# Nanobody mutations at the interface with a DUF433 protein

The target was a DUF433 domain-containing protein from Chloroflexota.

Target sequence: MGASTMLGMPAAVDVPLRTEDGVIRVGRSRVTLDAVIADFHGGASPEEIARHYSALHVSDVYLVIGYYLRNQADIDAYIDAQERLAADARRRYEADHPNDPLRERLIAALAEKRNPGG

Starting nanobody, numbered sequentially along the chain: QVQLQESGGGLVQAGGSLRLSCAASERISGVLAYGWFRQGPGKEREFAAAIQLIPGTTYYADSVKGRFTISRDNDKNTVYLQMNSLKPDDTAVYYCAAGRILDEPALRIPEAYDYWGQGTQVTVSS

Here is the predicted structure of the unmutated complex.
């Protein structure tokens, strides 16, 4: 950062997002962009989000939410891509481990919910 | 089906500047990155610059770093490549590309991109 930037014009406010191995995280924390946006859609204020994730500074949450509101289509596409990647990884794991006892219990539990009392 | 269209190429003297544009015919669902690639005479297509749309991080080939700037106009589905301090070695057909790319190594690989333009010629005379 040059001294002329500090003296002549205000420094641009960077969005506190970083990408590591294809995952976008907030500030210096391990909290994902996905988690913050999910809480926002659930109706949480930035202050509530910062209380929920103690590693976040509320100023960073405000910046992230503001950035999201100006870039909704792009961020929604990012979140969708992450969800597809996770679903693909699950399918590959299940294909390689077809008799996983935990998987069978989950499938049975889901079937019970669909046919209650029946 | 979706077309990328480059414009802004031409002939320029060494030391000059050009601004390339890449317009998508419509917003491409699921695209996470745009890239610029170039192909000089007798060479293979090589990476020049890329932008991840979120959070807007830019990446450059060493040969163009500091001289080229990739940017995006959110309102027009248009990506730009500002090329300053042009050198004869920058002479190439420049291609715009778009794809669903989450990580940096893939941004530099032409095969990772799903959509391509037809290219625009940049010629730098000395």
């Amino acid at each position: 950062m040059g001294a002329s930037t500090m003296l002549g014009m205000p420094a641009a406010v960077d969005v506190p997002l970083r990408t590591e191995d294809g995952v976008i995280r907030v500030g210096r924390s391990r909290v994902t962009l996905d988690a913050v946006i999910a809480d926002f859609h659930g109706g949480a204020s930035p202050e509530e989000i910062a209380r929920h994730y103690s590693a976040l500074h509320v100023s960073d949450v405000y910046l992230v939410i503001g950035y999201y509101l100006r870039n909704q289509a792009d961020i929604d596409a990012y979140i969708d891509a992450q969800e597809r990647l996770a679903a693909d990884a699950r399918r590959r794991y299940e294909a390689d481990h077809p008799n996983d006892p935990l998987r069978e219990r989950l499938i049975a539990a889901l079937a019970e919910k669909r046919n209650p009392g029946g | 089906q979706v077309q990328l269209q480059e414009s802004g190429g031409g002939l320029v003297q060494a030391g000059g500047s050009l601004r390339l544009s890449c317009a998508a015919s419509e917003r491409i669902s699921g695209v996470l990155a745009y890239g610029w690639f170039r192909q000089g005479p007798g060479k293979e297509r090589e990476f020049a610059a890329a932008i991840q749309l979120i959070p807007g991080t830019t990446y450059y080939a060493d040969s163009v770093k500091g001289r080229f700037t990739i940017s995006r106009d959110n309102d027009k589905n248009t990506v730009y490549l500002q090329m300053n301090s042009l050198k004869p070695d920058d002479t190439a057909v420049y291609y715009c590309a778009a794809g669903r790319i989450l990580d940096e190594p893939a941004l530099r690989i032409p095969e990772a991109y799903d959509y391509w333009g037809q290219g625009t010629q940049v010629t730098v005379s000395s």

All structures and binding outcomes described here were computed, and none was measured in an experiment.

## CDR2 and CDR1

The first candidate carried P55W in CDR2. The binder's proline had rested against target L17, with its backbone hydrogen-bonded to target Y67. The modelled interface deteriorated sharply relative to the starting design. No reliable binding pose emerged, so the new contacts could not be assigned. The bulky indole may have been hard to accommodate, or the loop may have depended on the rigidity of proline.

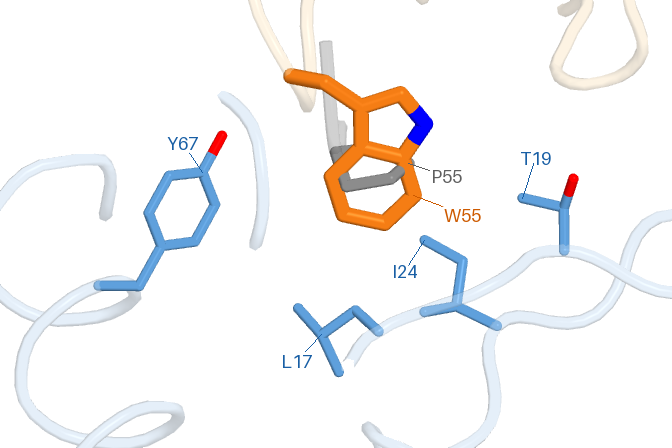
Binder mutation P55W beside target L17, T19, I24 and Y67, with the old side chain in gray, the new one in orange and target residues in blue. Throughout, dashed lines are the polar contacts of just the one model drawn; some don't hold up in repeat predictions, and the text doesn't count them.

The next candidate combined R27Y in CDR1 with G56M in CDR2. Binder R27 had contacted target A73 and formed a salt bridge with D74, while binder G56 only grazed target Y67. This pair made the modelled interface deteriorate, and the starting design was retained. The nanobody could not be placed with confidence. Loss of the positive charge and crowding at the glycine were both plausible causes.

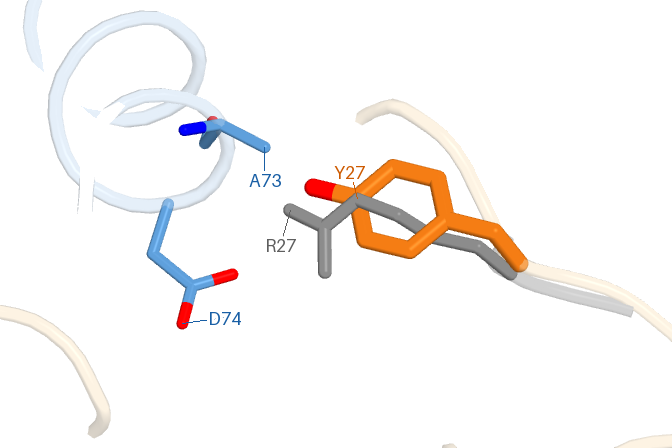
R27Y near target A73 and D74, with the variant superimposed on the earlier design's pose.

## The CDR3 loop

A112E replaced a CDR3 alanine that had no persistent contact with the target. The modelled interface improved, and this candidate became the best design so far. The glutamate made no lasting contact either. Elsewhere, binder I54 gained target N71, binder L102 reached target A81 and L85, and binder R100 stopped packing against target R84. The effect was presumably indirect, since contacts at the mutated position did not explain it.

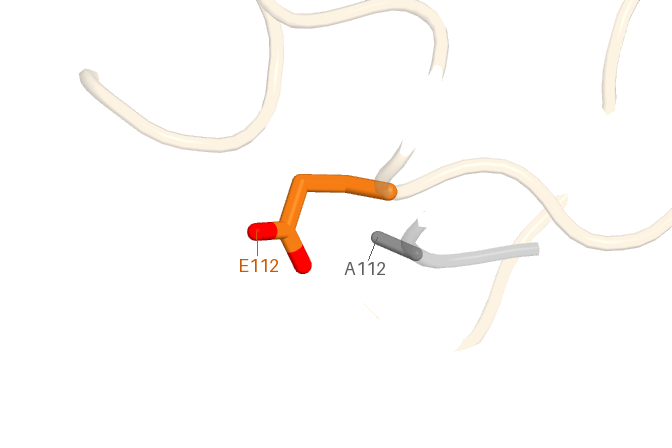
A112E in the binder, with no target residue close enough to be drawn.

On that background, R100E reversed the charge of a CDR3 arginine lying near target R84, which was also positive. The modelled interface improved, and the mutation was carried forward with A112E. Binder E100 formed a salt bridge with target R84 and lay against A81 on the same helix. Exchanging electrostatic repulsion for attraction was the likely benefit.

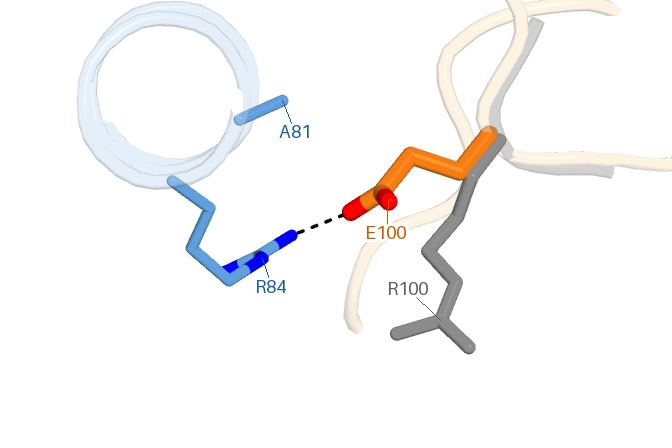
R100E with target A81 and R84.

## The CDR2 tip and neighbouring CDR1

L32F and P55E were then introduced together. In CDR1, binder L32 had sat against target A77 and Y78, while binder P55 held its contact with target L17 and its backbone hydrogen bond to Y67. A large deterioration of the modelled interface followed, and neither mutation was kept.

Binder F32 added target A81 to the leucine's contacts. Binder E55 lay along target L17, R18 and T19 and hydrogen-bonded to T19, as did binder Q52. Meanwhile, binder I54 traded its packing against target Y67 and N71 for contact with Y78 and a backbone hydrogen bond to Y67, and binder E100 lost target A81. The new polar contacts apparently failed to compensate for the rearranged packing, although neither mutation could be blamed alone.

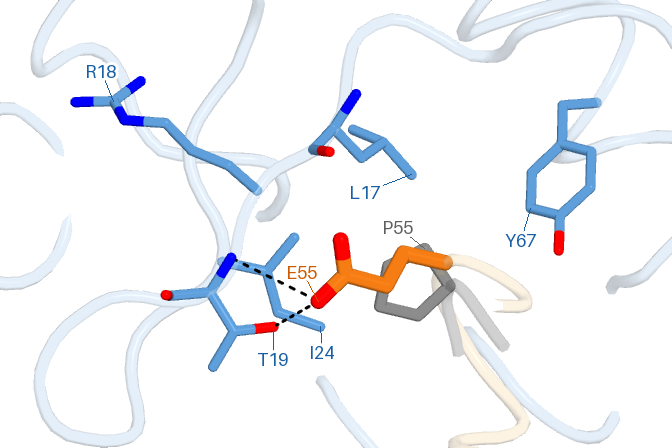
P55E among target L17, R18, T19, I24 and Y67.

P55L changed only the proline, again at the site adjoining target L17 and Y67. The modelled interface deteriorated, so proline stayed. The leucine touched target L17 and R18, and binder I54 underwent the same exchange of contacts as in the preceding candidate. Binder L102 also left target A81 and met T19. In this background, proline may have helped to seat the adjacent isoleucine.

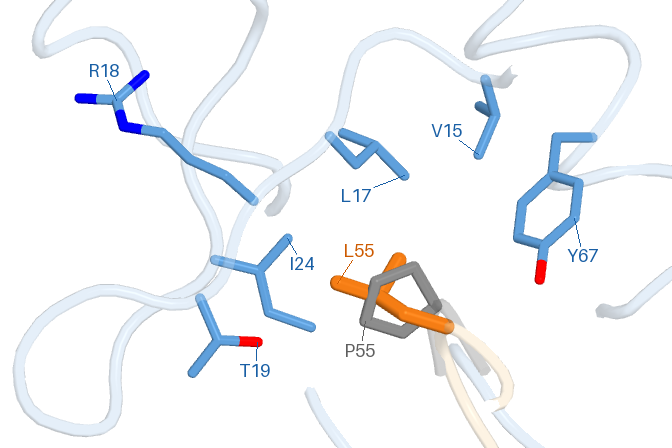
P55L with target V15, L17, R18, T19, I24 and Y67.

## Around the target helix and its adjacent loop

L102A shortened a CDR3 leucine that had rested on target Y78 and A81. Compared with the best design so far, the modelled interface deteriorated, and the leucine was retained. Alanine made only glancing contacts with target T19, G22 and Q82. Its methyl group was probably too small to cover the nonpolar surface of the helix.

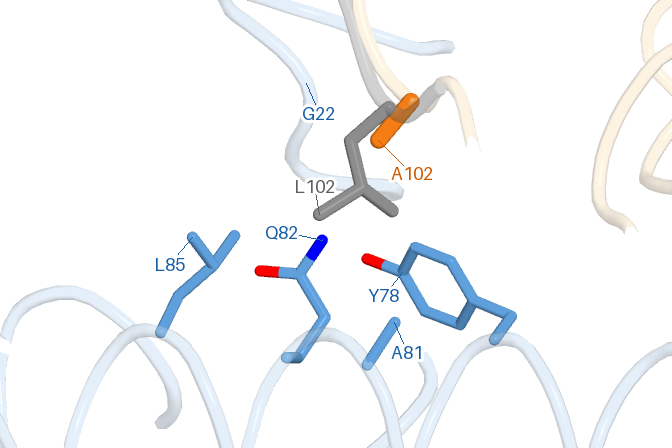
L102A beside target G22, Y78, A81, Q82 and L85.

Another candidate paired G56V with E100P. Binder G56 had only brushed target Y67, whereas binder E100 contacted target A81 and formed the salt bridge to R84. The modelled interface deteriorated, and both mutations were discarded.

The nanobody shifted on the target, and its P100 had no stable partner. The backbone hydrogen bond to target Y67 passed from binder P55 to V56, with P55 now leaning on that tyrosine. Binder I54 lost target Y67 and N71 but gained Y78, and binder L32 reached target D74. Losing the interaction with target R84 probably contributed, but the effect of the valine could not be separated from it.

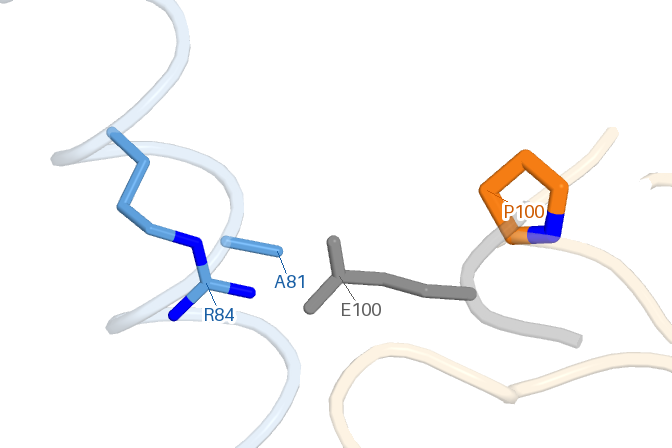
E100P with target A81 and R84.

E100Q replaced the same glutamate, the partner of target A81 and R84, with a neutral amide of similar size. The modelled interface was essentially unchanged, and E100 stayed in the design. Glutamine preserved the contact with target A81 and hydrogen-bonded to R84. A negative charge therefore seemed dispensable, suggesting that R100E had helped by removing repulsion and supplying a polar partner.

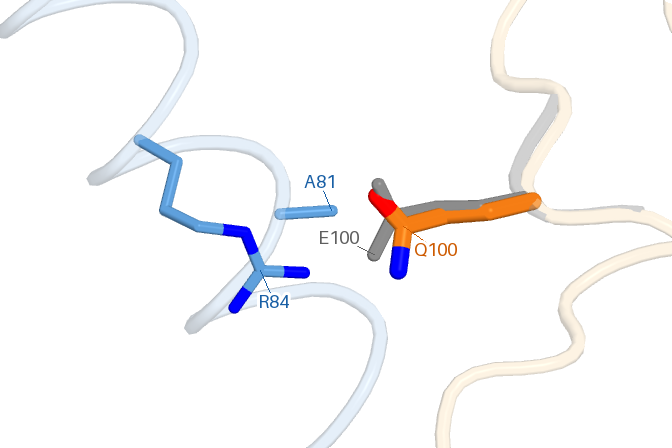
E100Q beside target A81 and R84.

D103N neutralized a CDR3 aspartate that made only marginal contact with D21 and G22 in a target loop. No appreciable change in the modelled interface resulted, and the aspartate was retained. Asparagine still skimmed target G22. Any repulsion between the binder's aspartate and target D21 was apparently too weak for its removal to matter.

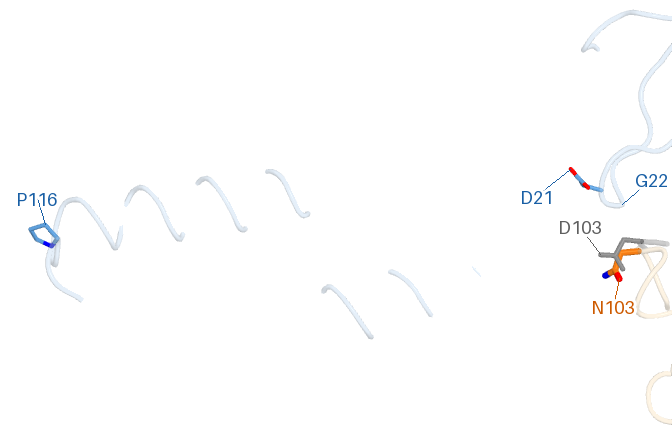
D103N near target D21, G22 and P116.

In CDR1, L32S put a small polar residue in place of the leucine covering target A77 and Y78. The modelled interface deteriorated, and the mutation was dropped. Serine maintained no contact with the target. As with binder L102, this face of the target helix seemed to need a nonpolar side chain long enough to reach it.

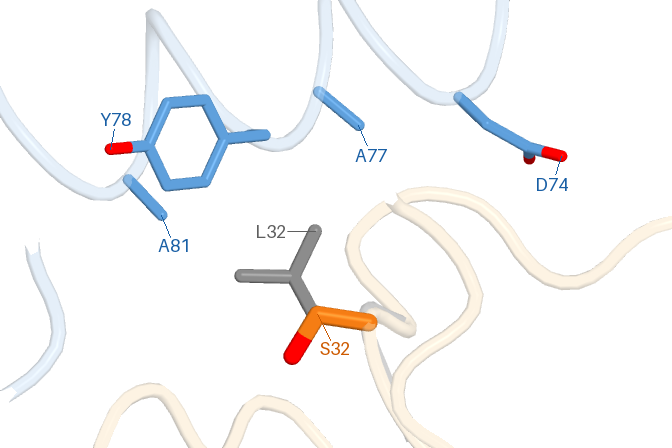
L32S with target D74, A77, Y78 and A81.

## CDR2 and the interface periphery

I54V in CDR2 was combined with E104P in CDR3. Binder I54 had nestled among target I24, Y67, N71, D74 and I75, while binder E104 had no consistent partner. With this pair the modelled interface improved, and both mutations joined A112E and R100E in the best design so far.

The smaller valine kept target I24, D74 and I75 but no longer packed against Y67 or N71. Binder P104 met target T19, and the neighbouring binder D103 gained a hydrogen bond to the backbone of target G22. Proline restricts backbone motion and may have held CDR3 in a suitable shape, but neither mutation was tested alone.

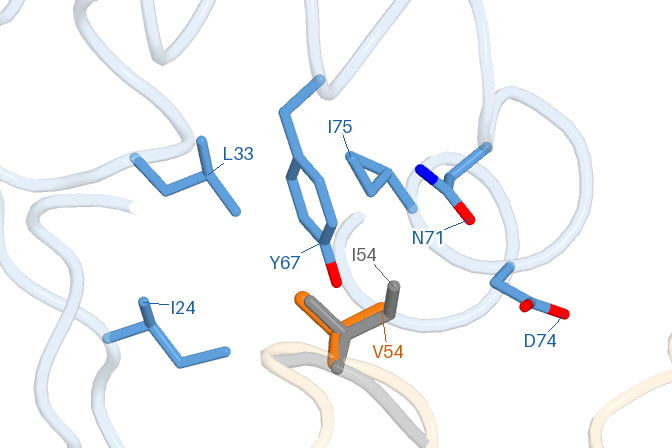
I54V among target I24, L33, Y67, N71, D74 and I75.

Q52K placed a positive charge at a CDR2 position where glutamine had lightly touched target T19. The modelled interface deteriorated, so glutamine was kept. Lysine made the same faint contact, leaving the result without a clear structural explanation. One possibility was the cost of bringing a charge near the interface without an acidic partner.

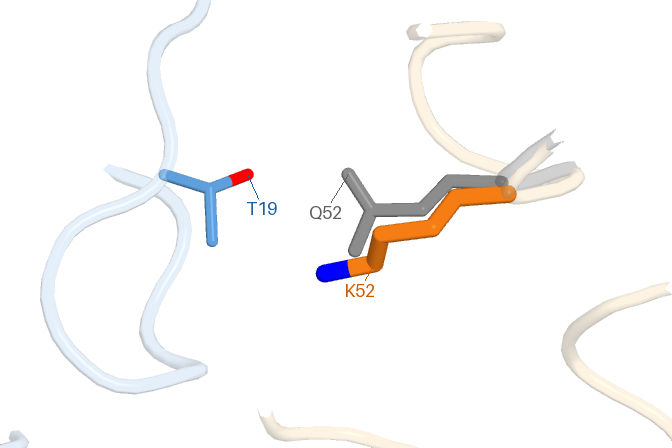
Q52K beside target T19.

S29P was next tried together with P55L. Binder S29, in CDR1, had no sustained target contact, and binder P55 now rested only on target L17. The modelled interface remained about the same, and the pair was not adopted.

Binder P29 stayed clear of the target, while L55 contacted target L17, R18, I24 and Y67. Binder V54 gained target Y78 and a backbone hydrogen bond to Y67, but CDR3 lost its links from D103 to target G22 and from P104 to target T19. Gains in one loop may have offset losses in the other. Because P55L had been unfavorable earlier, its effect appeared to depend on the surrounding sequence.

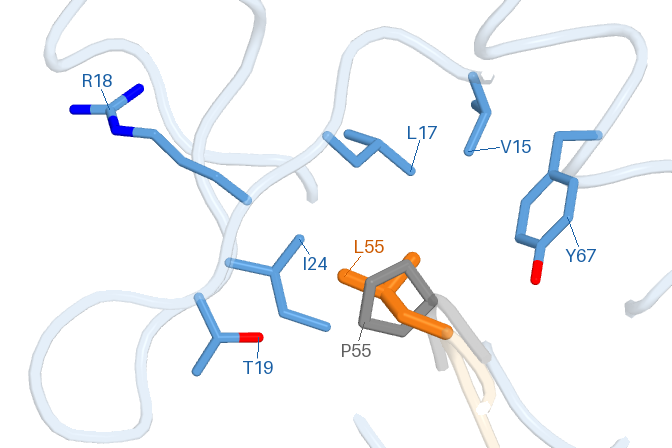
P55L beside target V15, L17, R18, T19, I24 and Y67.

A separate candidate carried S29P alone, replacing the serine that lacked a target partner. The modelled interface held steady, and serine remained. Proline again formed no lasting contact. This made it less likely that S29P had masked a penalty from P55L, and suggested that the background containing V54 and P104 tolerated the leucine better.

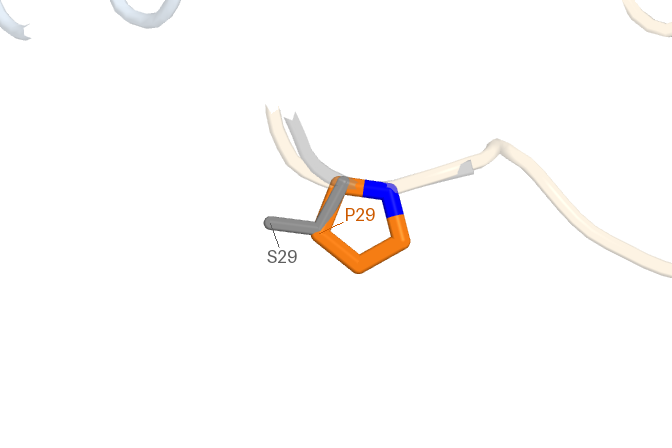
S29P in the binder, with no target residue near enough to be shown.

P110L exchanged a CDR3 proline that had no regular contact with the target. The change left the modelled interface much as it was and was not carried forward. Leucine did not engage the target either, consistent with a position outside the binding surface.

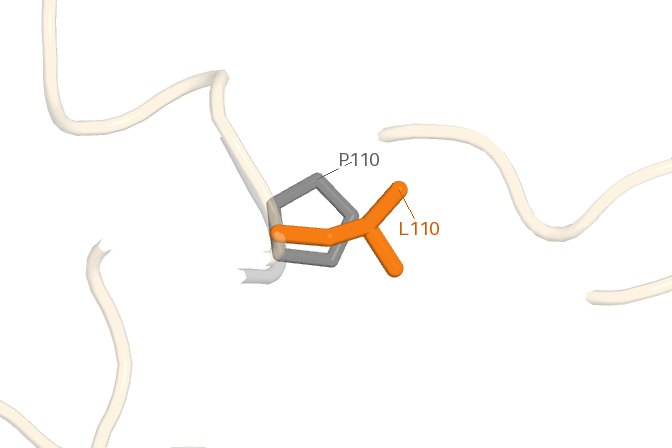
P110L in the binder, with no target residue within drawing range.

L53F enlarged a CDR2 side chain that had lain against target D74. The modelled interface neither improved nor deteriorated appreciably, and leucine was retained. Phenylalanine touched the same aspartate and gained no other partner, so the aromatic ring seemed to offer no useful additional packing.

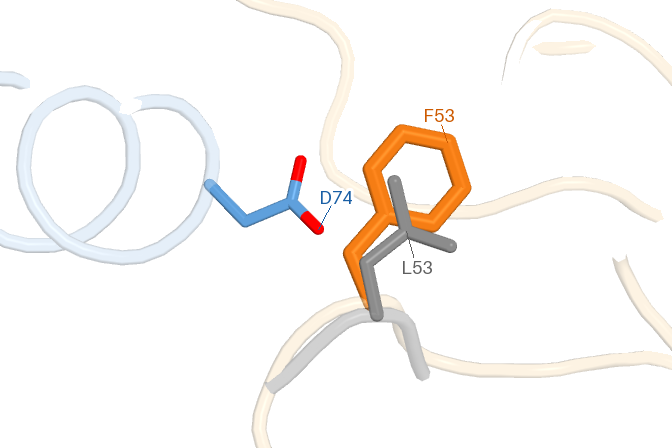
L53F beside target D74.

## The interface as a whole

The best design overall carried I54V, R100E, E104P and A112E. Its modelled interface was greatly improved over that of the starting nanobody, although confidence in the predicted interface was only moderate.

Final nanobody sequence: QVQLQESGGGLVQAGGSLRLSCAASERISGVLAYGWFRQGPGKEREFAAAIQLVPGTTYYADSVKGRFTISRDNDKNTVYLQMNSLKPDDTAVYYCAAGEILDPPALRIPEEYDYWGQGTQVTVSS

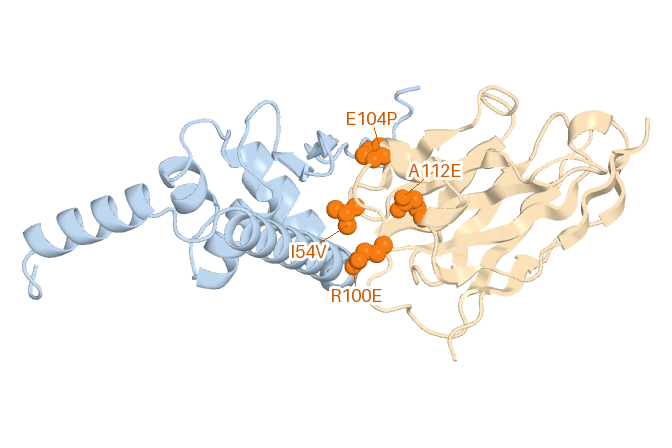
The whole final complex, with the target in pale blue, the binder in pale orange and side chains that differ from the start as orange spheres.

The predictions favored a binder that covered the nonpolar face of the target helix. Binder L32 lay on target A77 and Y78, and binder L102 on target Y78, A81 and Q82, with both positions appearing to need a substantial hydrophobic side chain. In CDR2, a branched aliphatic residue at position 54 fitted against target I24, D74 and I75. Proline was the most dependable choice at binder position 55, next to target L17.

Around this patch, the models favored complementary polar groups. Binder R27 and the framework residues R72 and K76 formed salt bridges with target D74, although their individual contributions were not isolated. Target R84 was suited by glutamate or glutamine at binder position 100. Binder P104, favored in combination with V54, accompanied new CDR3 contacts with target T19 and G22, while binder E112 seemed to help indirectly.

For predicted binding, the features to avoid were arginine facing target R84, lysine at binder position 52, tryptophan at position 55 and small side chains at positions 32 and 102. Additional contacts alone did not ensure a better modelled interface, particularly when established packing was lost elsewhere.